Side-chain swaps in an antibody Fv modelled against proteasome assembly chaperone 3

The target is proteasome assembly chaperone 3 from Unionidae, possibly a single domain of it: MAAPKDLCDLSPSSFPVKNNRIAVEVNSHKTELVCCKFEDRIFCIVTQYQKLGMLVDVTRENVLEETDTATPSYSTRVLLGKDEPMTHVLAKTLVSKLDVHKPIILAMALKDTAPSSVKKLAEYLTQLVST

The starting Fv, numbered sequentially along each chain: VH: EVQLQESGPSLVKPSQTLSLTCSVTGDSITLDHFSWIRKFPGNKLEYMGYITLGGRIYYHPSLKSRISITRDTSKNQYYLQLNSVTTEDTATYYCASDDGEVWGAGTTVTVSS VL: DIVLTQSPATLSVTPGDSVSLSCRASQSVEYDLHWYQQKSHESPRLLIKYVFYSMSGIPSRFSGSGSGTDFTLSINSVETEDFGMYFCQQSYRGPLTFGGGTKLEIK

In silico complex, binder last:
């Protein structure tokens, strides 16, 4: 399953969905973040290469939830790109501060994977999703 | 930089309620998920529960019937309430960010007659 | 609940030695395994997230490995400042749990 190819290059305004984006610089790396909220999922892009990079499906494992007994956890599945341990770690780190119930499709292309940098990107992504 | 500091009584009698406050200071930072953790004599750690940025709360199942975690965002304070304590609740209590990157100094609470 | 079993309970070493600390999970936690250090009279300090993702400012002599159920924290050339307690913690499934700890002490 491939992501819509025009989400990285263009901002399609014809979608009946709220679409937020920002451009920031973290540790001297220009980064673009995009959030497209759909009824059934959230599509996020975090890129330092001006392309989609890896696609990761991130699902909260809270189907058995009682809000006062179960800690939410995340399951990650690589949809496109190399399936390496670091891919899953970066995806989980980027979404770690999000408090959403919808599944997330995350496109990420990072040059800088230092923990402090990725944490800062996670903060920006959280702000973007919350808008 | 963000700092966490626990406060509350150091001695509580059995059957009473233990109430602790975690105060957040520092210039800027938006808190992550916020947690209460305790360390028993003998170096055993227990994750008691946490509150998410959106206000959703999770408790350790063994504590669910007697624990309460709340917050006051206007004061940058987070609270732990543990009802009906016994001597087995004697521990050092910490508050922490959910990802474990920031911890308070800890406060030792003894439960004894 | 996922039980994390750390071994050995105590590890006595001379500064300069290289050591490995084990953490074994009762069921797979994939890569959702984290390592903390706690020195005497200090709060816990996060060393490594997700098995191998070292936090900023952590000396390179610390490294992690493993996946699933078997995990190792390695310390190359232990320094005097490294003595203390080491805990693993899983975030794969609630409730979040810690291992029983390994005490690293001077021989």
């Amino acid at each position: 399953m491939a992501a819509p190819k025009d989400l990285c290059d263009l901002s399609p305004s014809s979608f009946p969905v709220k679409n937020n984006r920002i451009a920031v610089e973290v540790n001297s790396h220009k980064t673009e973040l995009v959030c497209c909220k759909f009824e059934d999922r959230i599509f996020c892009i975090v890129t330092q290469y001006q392309k989609l990079g890896m696609l990761v499906d991130v699902t909260r494992e809270n189907v058995l939830e009682e809000t006062d007994t179960a800690t939410p956890s995340y399951s990650t599945r690589v949809l496109l790109g190399k399936d390496e341990p670091m891919t899953h770690v970066l995806a989980k780190t980027l979404v770690s501060k999000l408090d959403v119930h919808k599944p997330i499709i995350l496109a990420m292309a990072l040059k800088d994977t230092a923990p402090s940098s990725v944490k800062k990107l996670a903060e920006y992504l959280t702000q973007l999703v919350s808008t | 930089e963000v700092q966490l500091q626990e406060s509350g009584p150091s001695l509580v009698k059995p059957s009473q309620t233990l109430s602790l406050t975690c105060s957040v200071t520092g210039d800027s930072i938006t808190l992550d998920h916020f947690s209460w953790i305790r360390k028993f004599p003998g170096n055993k750690l227990e994750y008691m529960g946490y509150i998410t940025l959106g206000g959703r709360i999770y408790y350790h199942p063994s504590l669910k019937s007697r624990i309460s975690i709340t917050r006051d965002t206007s004061k940058n304070q987070y609270y732990l309430q543990l009802n009906s304590v016994t001597t087995e609740d004697t521990a050092t209590y910490y508050c922490a960010s959910d990802d474990g990157e920031v911890w308070g100094a800890g406060t030792t609470v003894t439960v004894s007659s | 609940d996922i039980v994390l079993t750390q071994s050995p309970a105590t590890l006595s070493v001379t500064p300069g030695d290289s050591v490995s600390l084990s953490c074994r999970a009762s069921q797979s936690v994939e890569y959702d395994l984290h390592w903390y250090q706690q020195k005497s009279h200090e709060s816990p300090r996060l060393l490594i997230k997700y098995v191998f993702y070292s936090m900023s400012g952590i000396p390179s002599r610390f490294s992690g490995s493993g996946s699933g159920t078997d995990f190792t924290l390695s310390i190359n050339s232990v320094e005097t400042e490294d003595f203390g307690m080491y805990f693993c913690q899983q975030s794969y499934r609630g409730p979040l749990t810690f291992g029983g700890g390994t005490k690293l002490e001077i021989k």

Every structure and binding outcome here is a computed prediction, and none comes from measurement.

Trial 1. Heavy-chain R56K (CDR-H2) and light-chain Y31F (CDR-L1) are applied to the starting design, the first reference. R56 pairs with target D99 and hydrogen-bonds to H101, while Y31 rests on target P85. With these swaps, the complex is predicted to hold about as before, and the reference stands. K56 trades its partners for a salt bridge to target E66, and F31 keeps P85, so each new residue plausibly does comparable work.

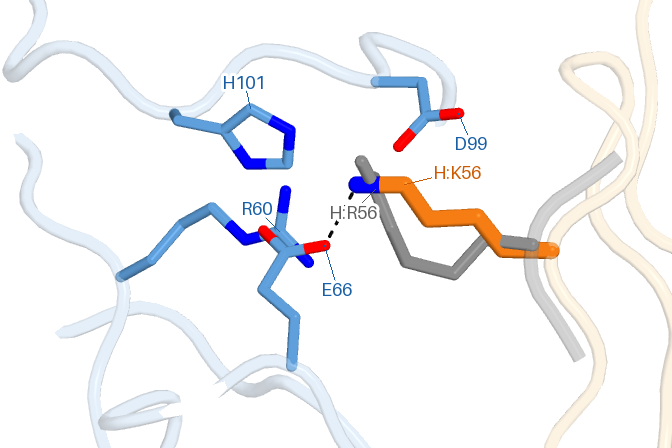
Heavy-chain R56K near target R60, E66, D99 and H101, with the old side chain gray, the new one orange and target residues blue. Throughout, dashed lines are the polar contacts of just the one model drawn; the discussion ignores those that don't recur across predictions.

Trial 2. The swaps are heavy-chain I29E (CDR-H1) and light-chain F52Y and Y53F (CDR-L2). I29 has no lasting target contact, F52 covers helical target residues P85, M86 and V89, and Y53 touches V89 and P115 and hydrogen-bonds to the T113 backbone. Swapping these in is expected to leave a weaker binder, so they are dropped. Y52 loses M86, and F53 gains T93 but lacks the hydroxyl for T113. The pose also shifts, breaking the bridge from heavy-chain D32 to target K97, and no single cause is isolated.

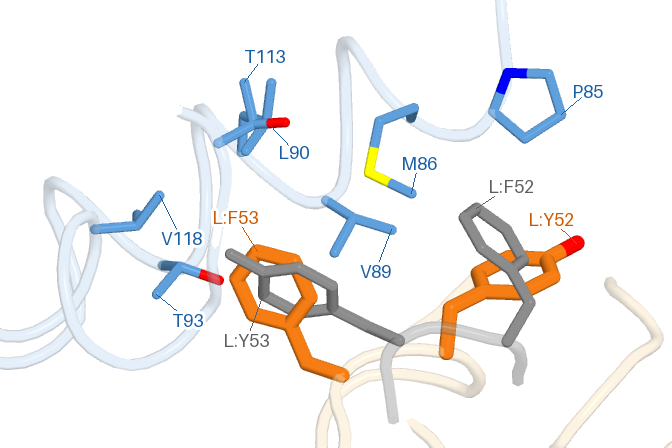
Light-chain Y53F and F52Y beside target P85, M86, V89, T93 and T113.

Trial 3. Heavy-chain T52N and G54H (CDR-H2) accompany light-chain Y92R (CDR-L3). T52 and the G54 backbone hydrogen-bond to target D99, and the Y92 backbone bonds to target S73. What the swaps produce is tighter predicted binding, and this variant becomes the reference. N52 keeps the D99 bond and H54 lies against that residue. R92 retains S73, adds a salt bridge to target E61, and bonds to S75 and the Y74 backbone. Its long polar side chain probably suits this strand despite nearby target K92, although all three swaps share the credit.

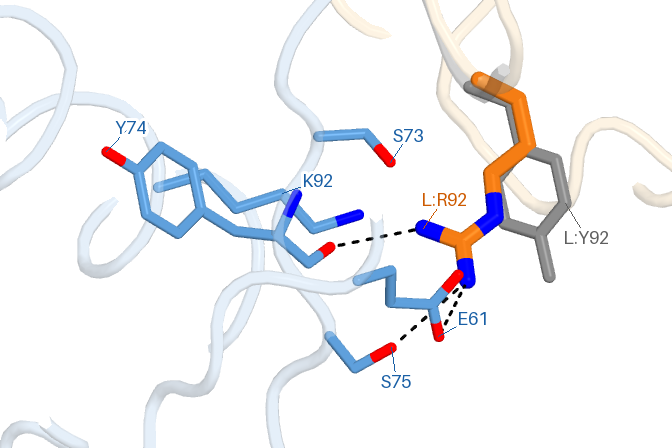
Light-chain Y92R with target E61, S73, Y74, S75 and K92.

Trial 4. Heavy-chain I57F and Y58R (CDR-H2) are combined with light-chain Y53P. I57 grazes target E66 to D68, Y58 lies on P72, and Y53 contacts M86, V89, P115 and the T113 backbone. In this variant, the modelled interaction is weakened, and the reference is kept. F57 finds no partner and P53 touches only V89. R58 bridges to target D68 and D99 but sits near the like-charged R60, while heavy-chain R56 loses its own bridge to D99. The new ion pairs may therefore add little to offset the lost aromatic packing.

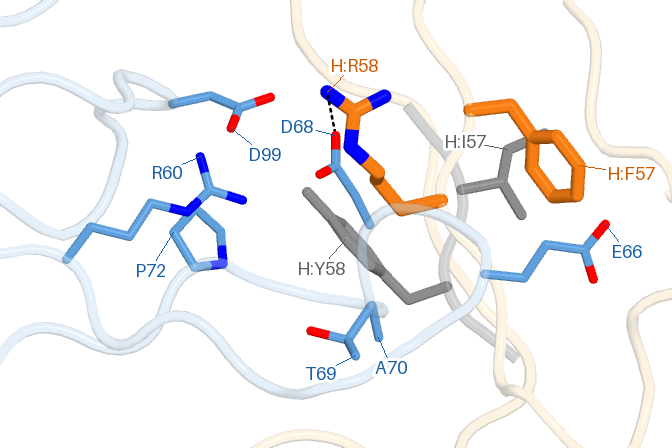
Heavy-chain Y58R and I57F near target R60, D68, A70, P72 and D99.

Trial 5. Heavy-chain I57V and Y59H alter CDR-H2 residues that only skim the target loop from E66 to T69. The computed complex stays about as stable, and the reference is unchanged. V57 brushes target D68 and H59 brushes T69, suggesting that both positions are too peripheral for these swaps to matter.

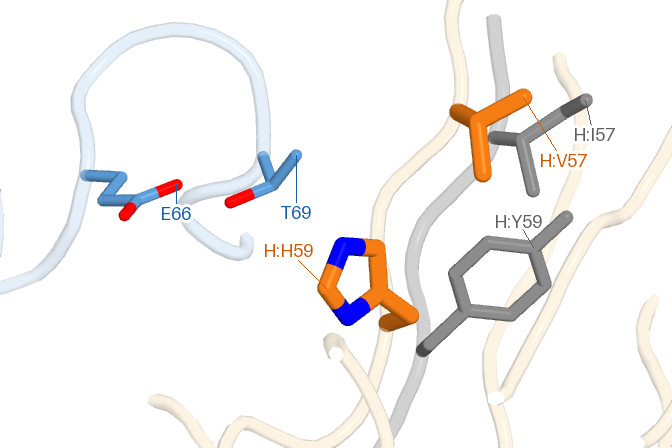
Heavy-chain Y59H and I57V near target E66 and T69.

Trial 6. The swaps are heavy-chain D32H (CDR-H1) and light-chain Y50L and Y53P (CDR-L2). D32 bridges to target K97 and K119, Y50 lies against V89 and K92, and Y53 spans M86, V89, P115 and T113. Swapping these in should leave a roughly equal binder, by prediction, and the reference stays. L50 preserves the tyrosine's contacts, but H32 disengages and P53 keeps only V89. New packing elsewhere, including light-chain Y31 on target H88, may compensate, but the contacts do not fully explain the result.

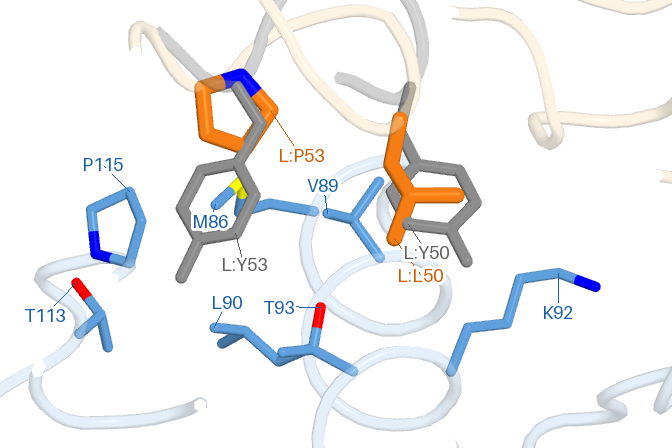
Light-chain Y53P and Y50L beside target M86, V89, K92, T113 and P115.

Trial 7. Light-chain Y53L is tested alone, replacing the ring that touches target M86, V89 and P115 and bonds to the T113 backbone. It produces weaker predicted binding and is discarded. L53 holds V89 and P115 but gives up M86 and the hydrogen bond, which probably accounts for the decline. Proline gave up more in trial 6 without a net penalty, so the accompanying swaps may have masked a cost there.

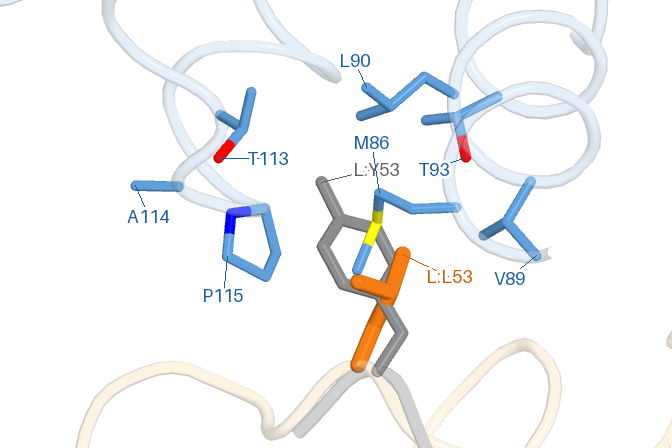
Light-chain Y53L among target M86, V89, L90, T113 and P115.

Trial 8. Light-chain Y50S and S54T (CDR-L2) come with light-chain R93W (CDR-L3). Y50 contacts target V89 and K92, while S54 and R93 merely graze P115 and N62, respectively. The modelled interaction is weakened, and the reference is retained. S50 no longer reaches K92, T54 stays marginal, W93 makes no lasting contact, and light-chain R92 loses its bond to target Y74. Serine may be too small at position 50, where leucine preserved the packing, but the tryptophan could also contribute.

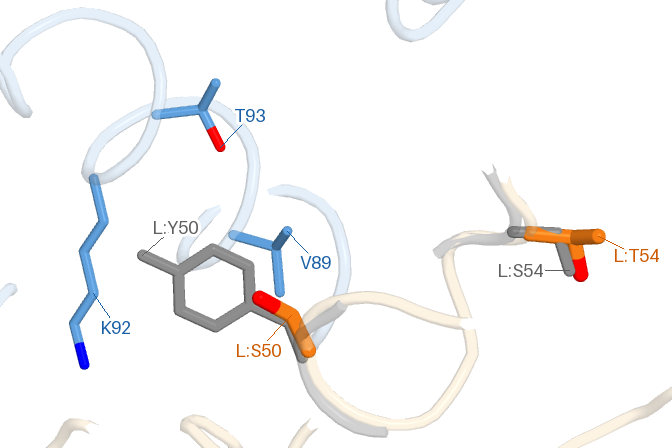
Light-chain Y50S and S54T with target V89, K92 and T93.

Trial 9. The swaps are light-chain S56T (CDR-L2) and L96A (CDR-L3). S56 skims target P115 and S116, and L96 rests on T71. The complex is predicted to hold about as well, so the reference stands. T56 remains at the margin and A96 only brushes T71, implying that the leucine contact contributes little.

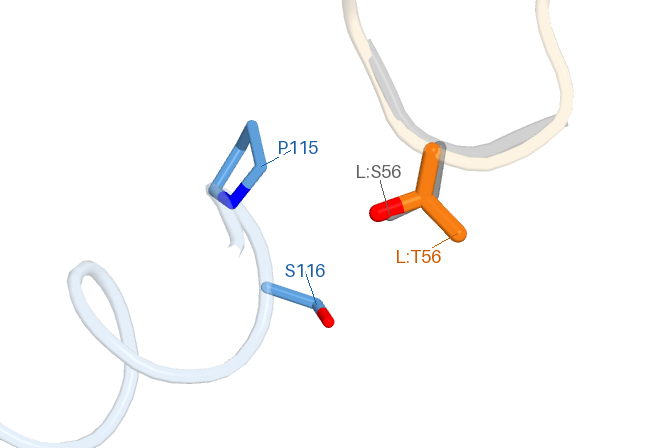
Light-chain S56T near target P115 and S116.

Trial 10. Light-chain Y31F returns, now with light-chain R93V. Y31 sits on target P85, and R93 has only a glancing contact with N62. Swapping in the pair is expected to leave an equally good binder, and neither is carried forward. F31 moves along the target helix to H88, V89 and K92, while V93 makes no lasting contact. As in trial 1, the hydroxyl at position 31 appears dispensable.

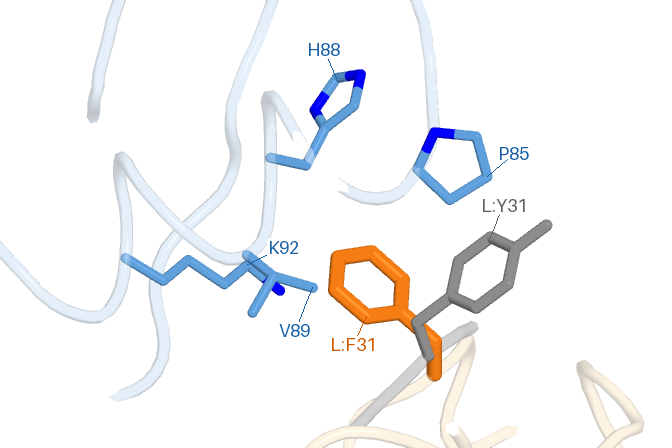
Light-chain Y31F beside target P85, H88, V89 and K92.

Trial 11. Light-chain Y53W alone replaces the tyrosine that meets target M86, V89, P115 and the T113 backbone. It produces tighter predicted binding and gives the new reference. W53 keeps all those contacts and extends to target L90, T93 and V118, although light-chain Y50 releases K92 and F52 releases V89. The larger indole probably fills the mostly hydrophobic patch between the helices better, while still offering a hydrogen-bond donor.

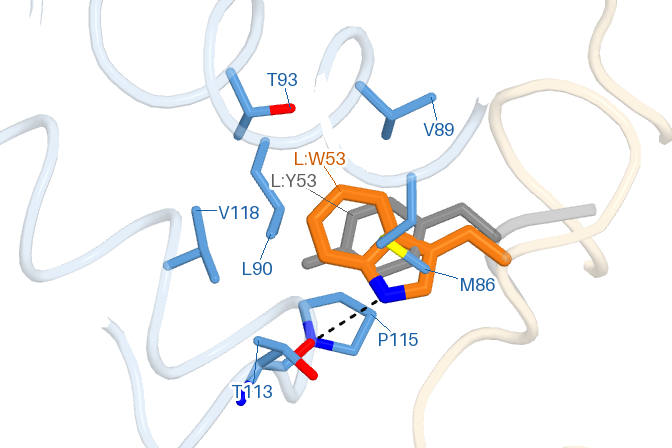
Light-chain Y53W among target M86, V89, L90, T93, T113, P115 and V118.

Trial 12. The swaps are heavy-chain H33N and F34W (CDR-H1). H33 grazes target S96 and K97, and F34 has no lasting target contact. In this variant, the modelled interaction is strengthened, and it becomes the reference. Neither new residue gains a contact. Instead, heavy-chain H54 bonds to the target L98 backbone, and heavy-chain D99 and E101 bridge to target K119. The effect is probably indirect, perhaps through repositioning of the binding loops, and cannot be assigned to either swap.

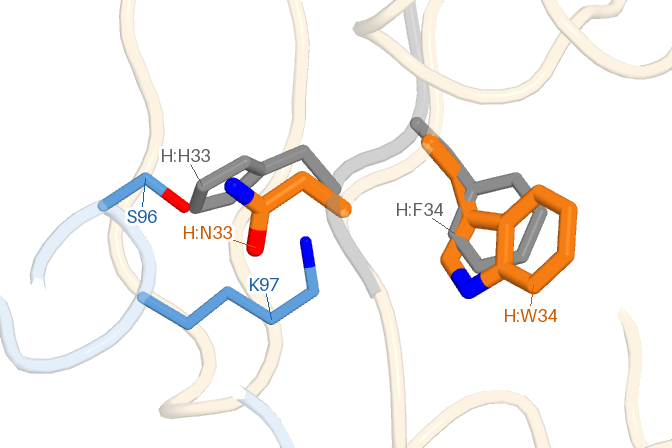
Heavy-chain H33N and F34W with target S96 and K97.

Trial 13. Heavy-chain H54N is paired with light-chain R92Y, which restores the original tyrosine. H54 bonds to the target K97 and L98 backbones, and R92 engages E61, S73 and Y74. Owing to these swaps, the predicted complex weakens, and the reference stays. N54 bonds to target D99 instead, and Y92 only brushes S73. This mirrors trial 3 and supports the histidine and arginine as a pair, without separating their contributions.

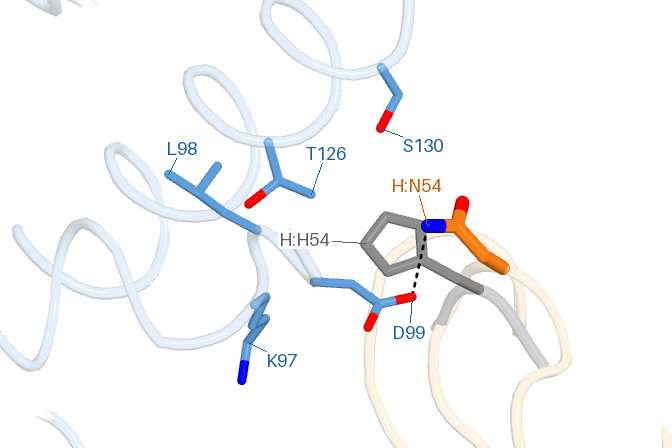
Heavy-chain H54N near target K97, L98 and D99.

Trial 14. Heavy-chain Y58Q and E101Y (CDR-H3) are combined with light-chain E30G (CDR-L1). Y58 covers target A70 to P72 and bonds to D99, while E101 and E30 bridge to target K119 and K92, respectively. Swapping these in is expected to leave a weaker binder, so they are dropped. Q58 shifts to T69 and the A70 backbone, Y101 lies against P115 and K119, and G30 touches nothing consistently. Heavy-chain H54 also loses its backbone partners. The new contacts apparently fail to replace the lost ring packing and polar interactions.

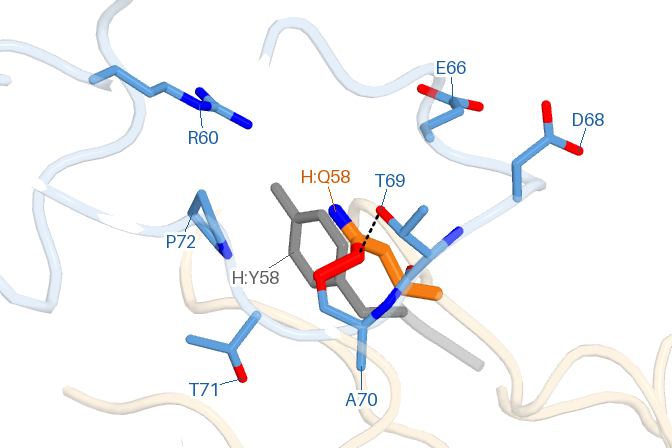
Heavy-chain Y58Q beside target T69, A70, T71 and P72.

Trial 15. The swaps are heavy-chain D32W and D99Y (CDR-H3) and light-chain F52I. D32 bridges to target K97 and K119, heavy-chain D99 also bridges to K119, and F52 contacts target P85 and M86. They produce much weaker predicted binding and are discarded. I52 keeps its contacts, but W32 merely lies against K119, Y99 meets target P72, and heavy-chain Y58 loses T71 and P72. Since D32H was tolerated in trial 6, the likelier cause is removing both acids together or crowding the site with large rings.

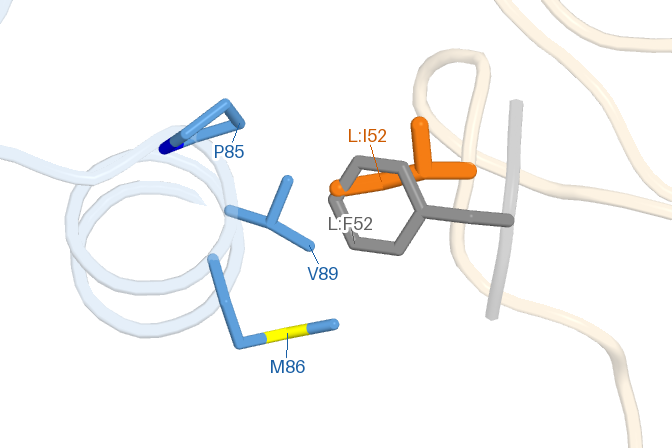
Light-chain F52I beside target P85, M86 and V89.

Trial 16. Heavy-chain E101R reverses the charge of a residue that bridges to target K119. The modelled interaction is essentially preserved, and the reference is kept. R101 makes no lasting contact. The bridge seems expendable, perhaps because heavy-chain D32 and D99 already pair with that lysine.

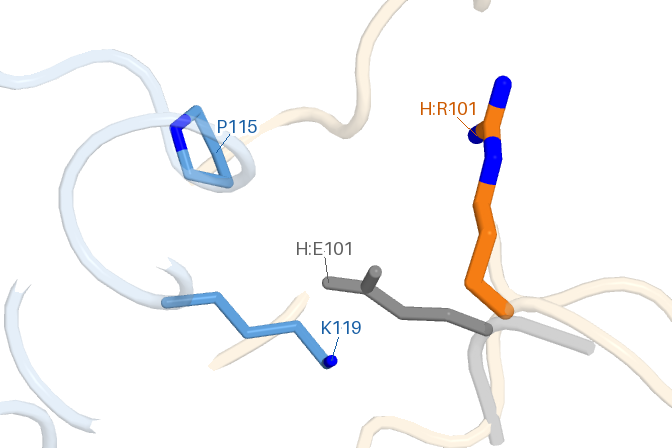
Heavy-chain E101R near target P115 and K119.

The best design is the trial 12 variant, predicted to bind far better than the start, with a confidently modelled interface. It carries heavy-chain H33N, F34W, T52N and G54H and light-chain Y53W and Y92R: VH: EVQLQESGPSLVKPSQTLSLTCSVTGDSITLDNWSWIRKFPGNKLEYMGYINLHGRIYYHPSLKSRISITRDTSKNQYYLQLNSVTTEDTATYYCASDDGEVWGAGTTVTVSS VL: DIVLTQSPATLSVTPGDSVSLSCRASQSVEYDLHWYQQKSHESPRLLIKYVFWSMSGIPSRFSGSGSGTDFTLSINSVETEDFGMYFCQQSRRGPLTFGGGTKLEIK

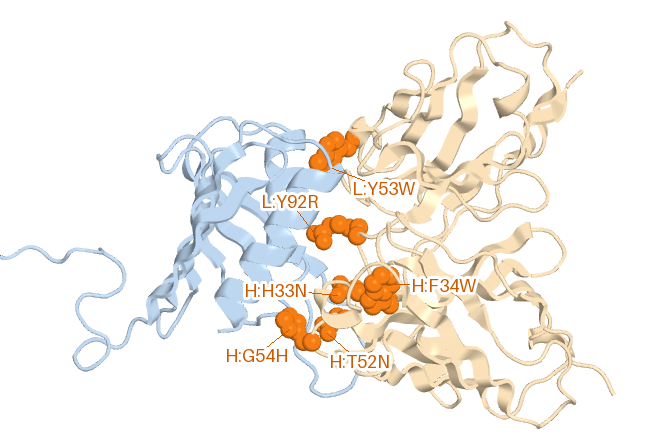
The final complex, with the target pale blue, the binder pale orange and side chains that differ from the start as orange spheres.

For this target, the predictions most clearly favor a large aromatic hydrogen-bond donor at light-chain 53, where tryptophan covers the patch around target M86, V89, L90, P115 and V118 and bonds to the T113 backbone. Evidence from combined swaps also favors arginine at light-chain 92, facing target E61 and the S73 strand, with asparagine and histidine at heavy-chain 52 and 54, facing the K97 to D99 loop. Heavy-chain N33 and W34 appear to help indirectly. Worth retaining are tyrosine at heavy-chain 58 over target A70 to P72, hydrophobic bulk at light-chain 50, and acids at heavy-chain 32 and 99 for target K97 and K119.

The predictions disfavor leucine at light-chain 53, combinations that remove the heavy-chain 58 ring, and replacing both those acids with bulky aromatics. Heavy-chain 59 and 101 and light-chain 31, 56 and 96 appear more tolerant, so a visible contact, even a salt bridge, need not add to predicted affinity.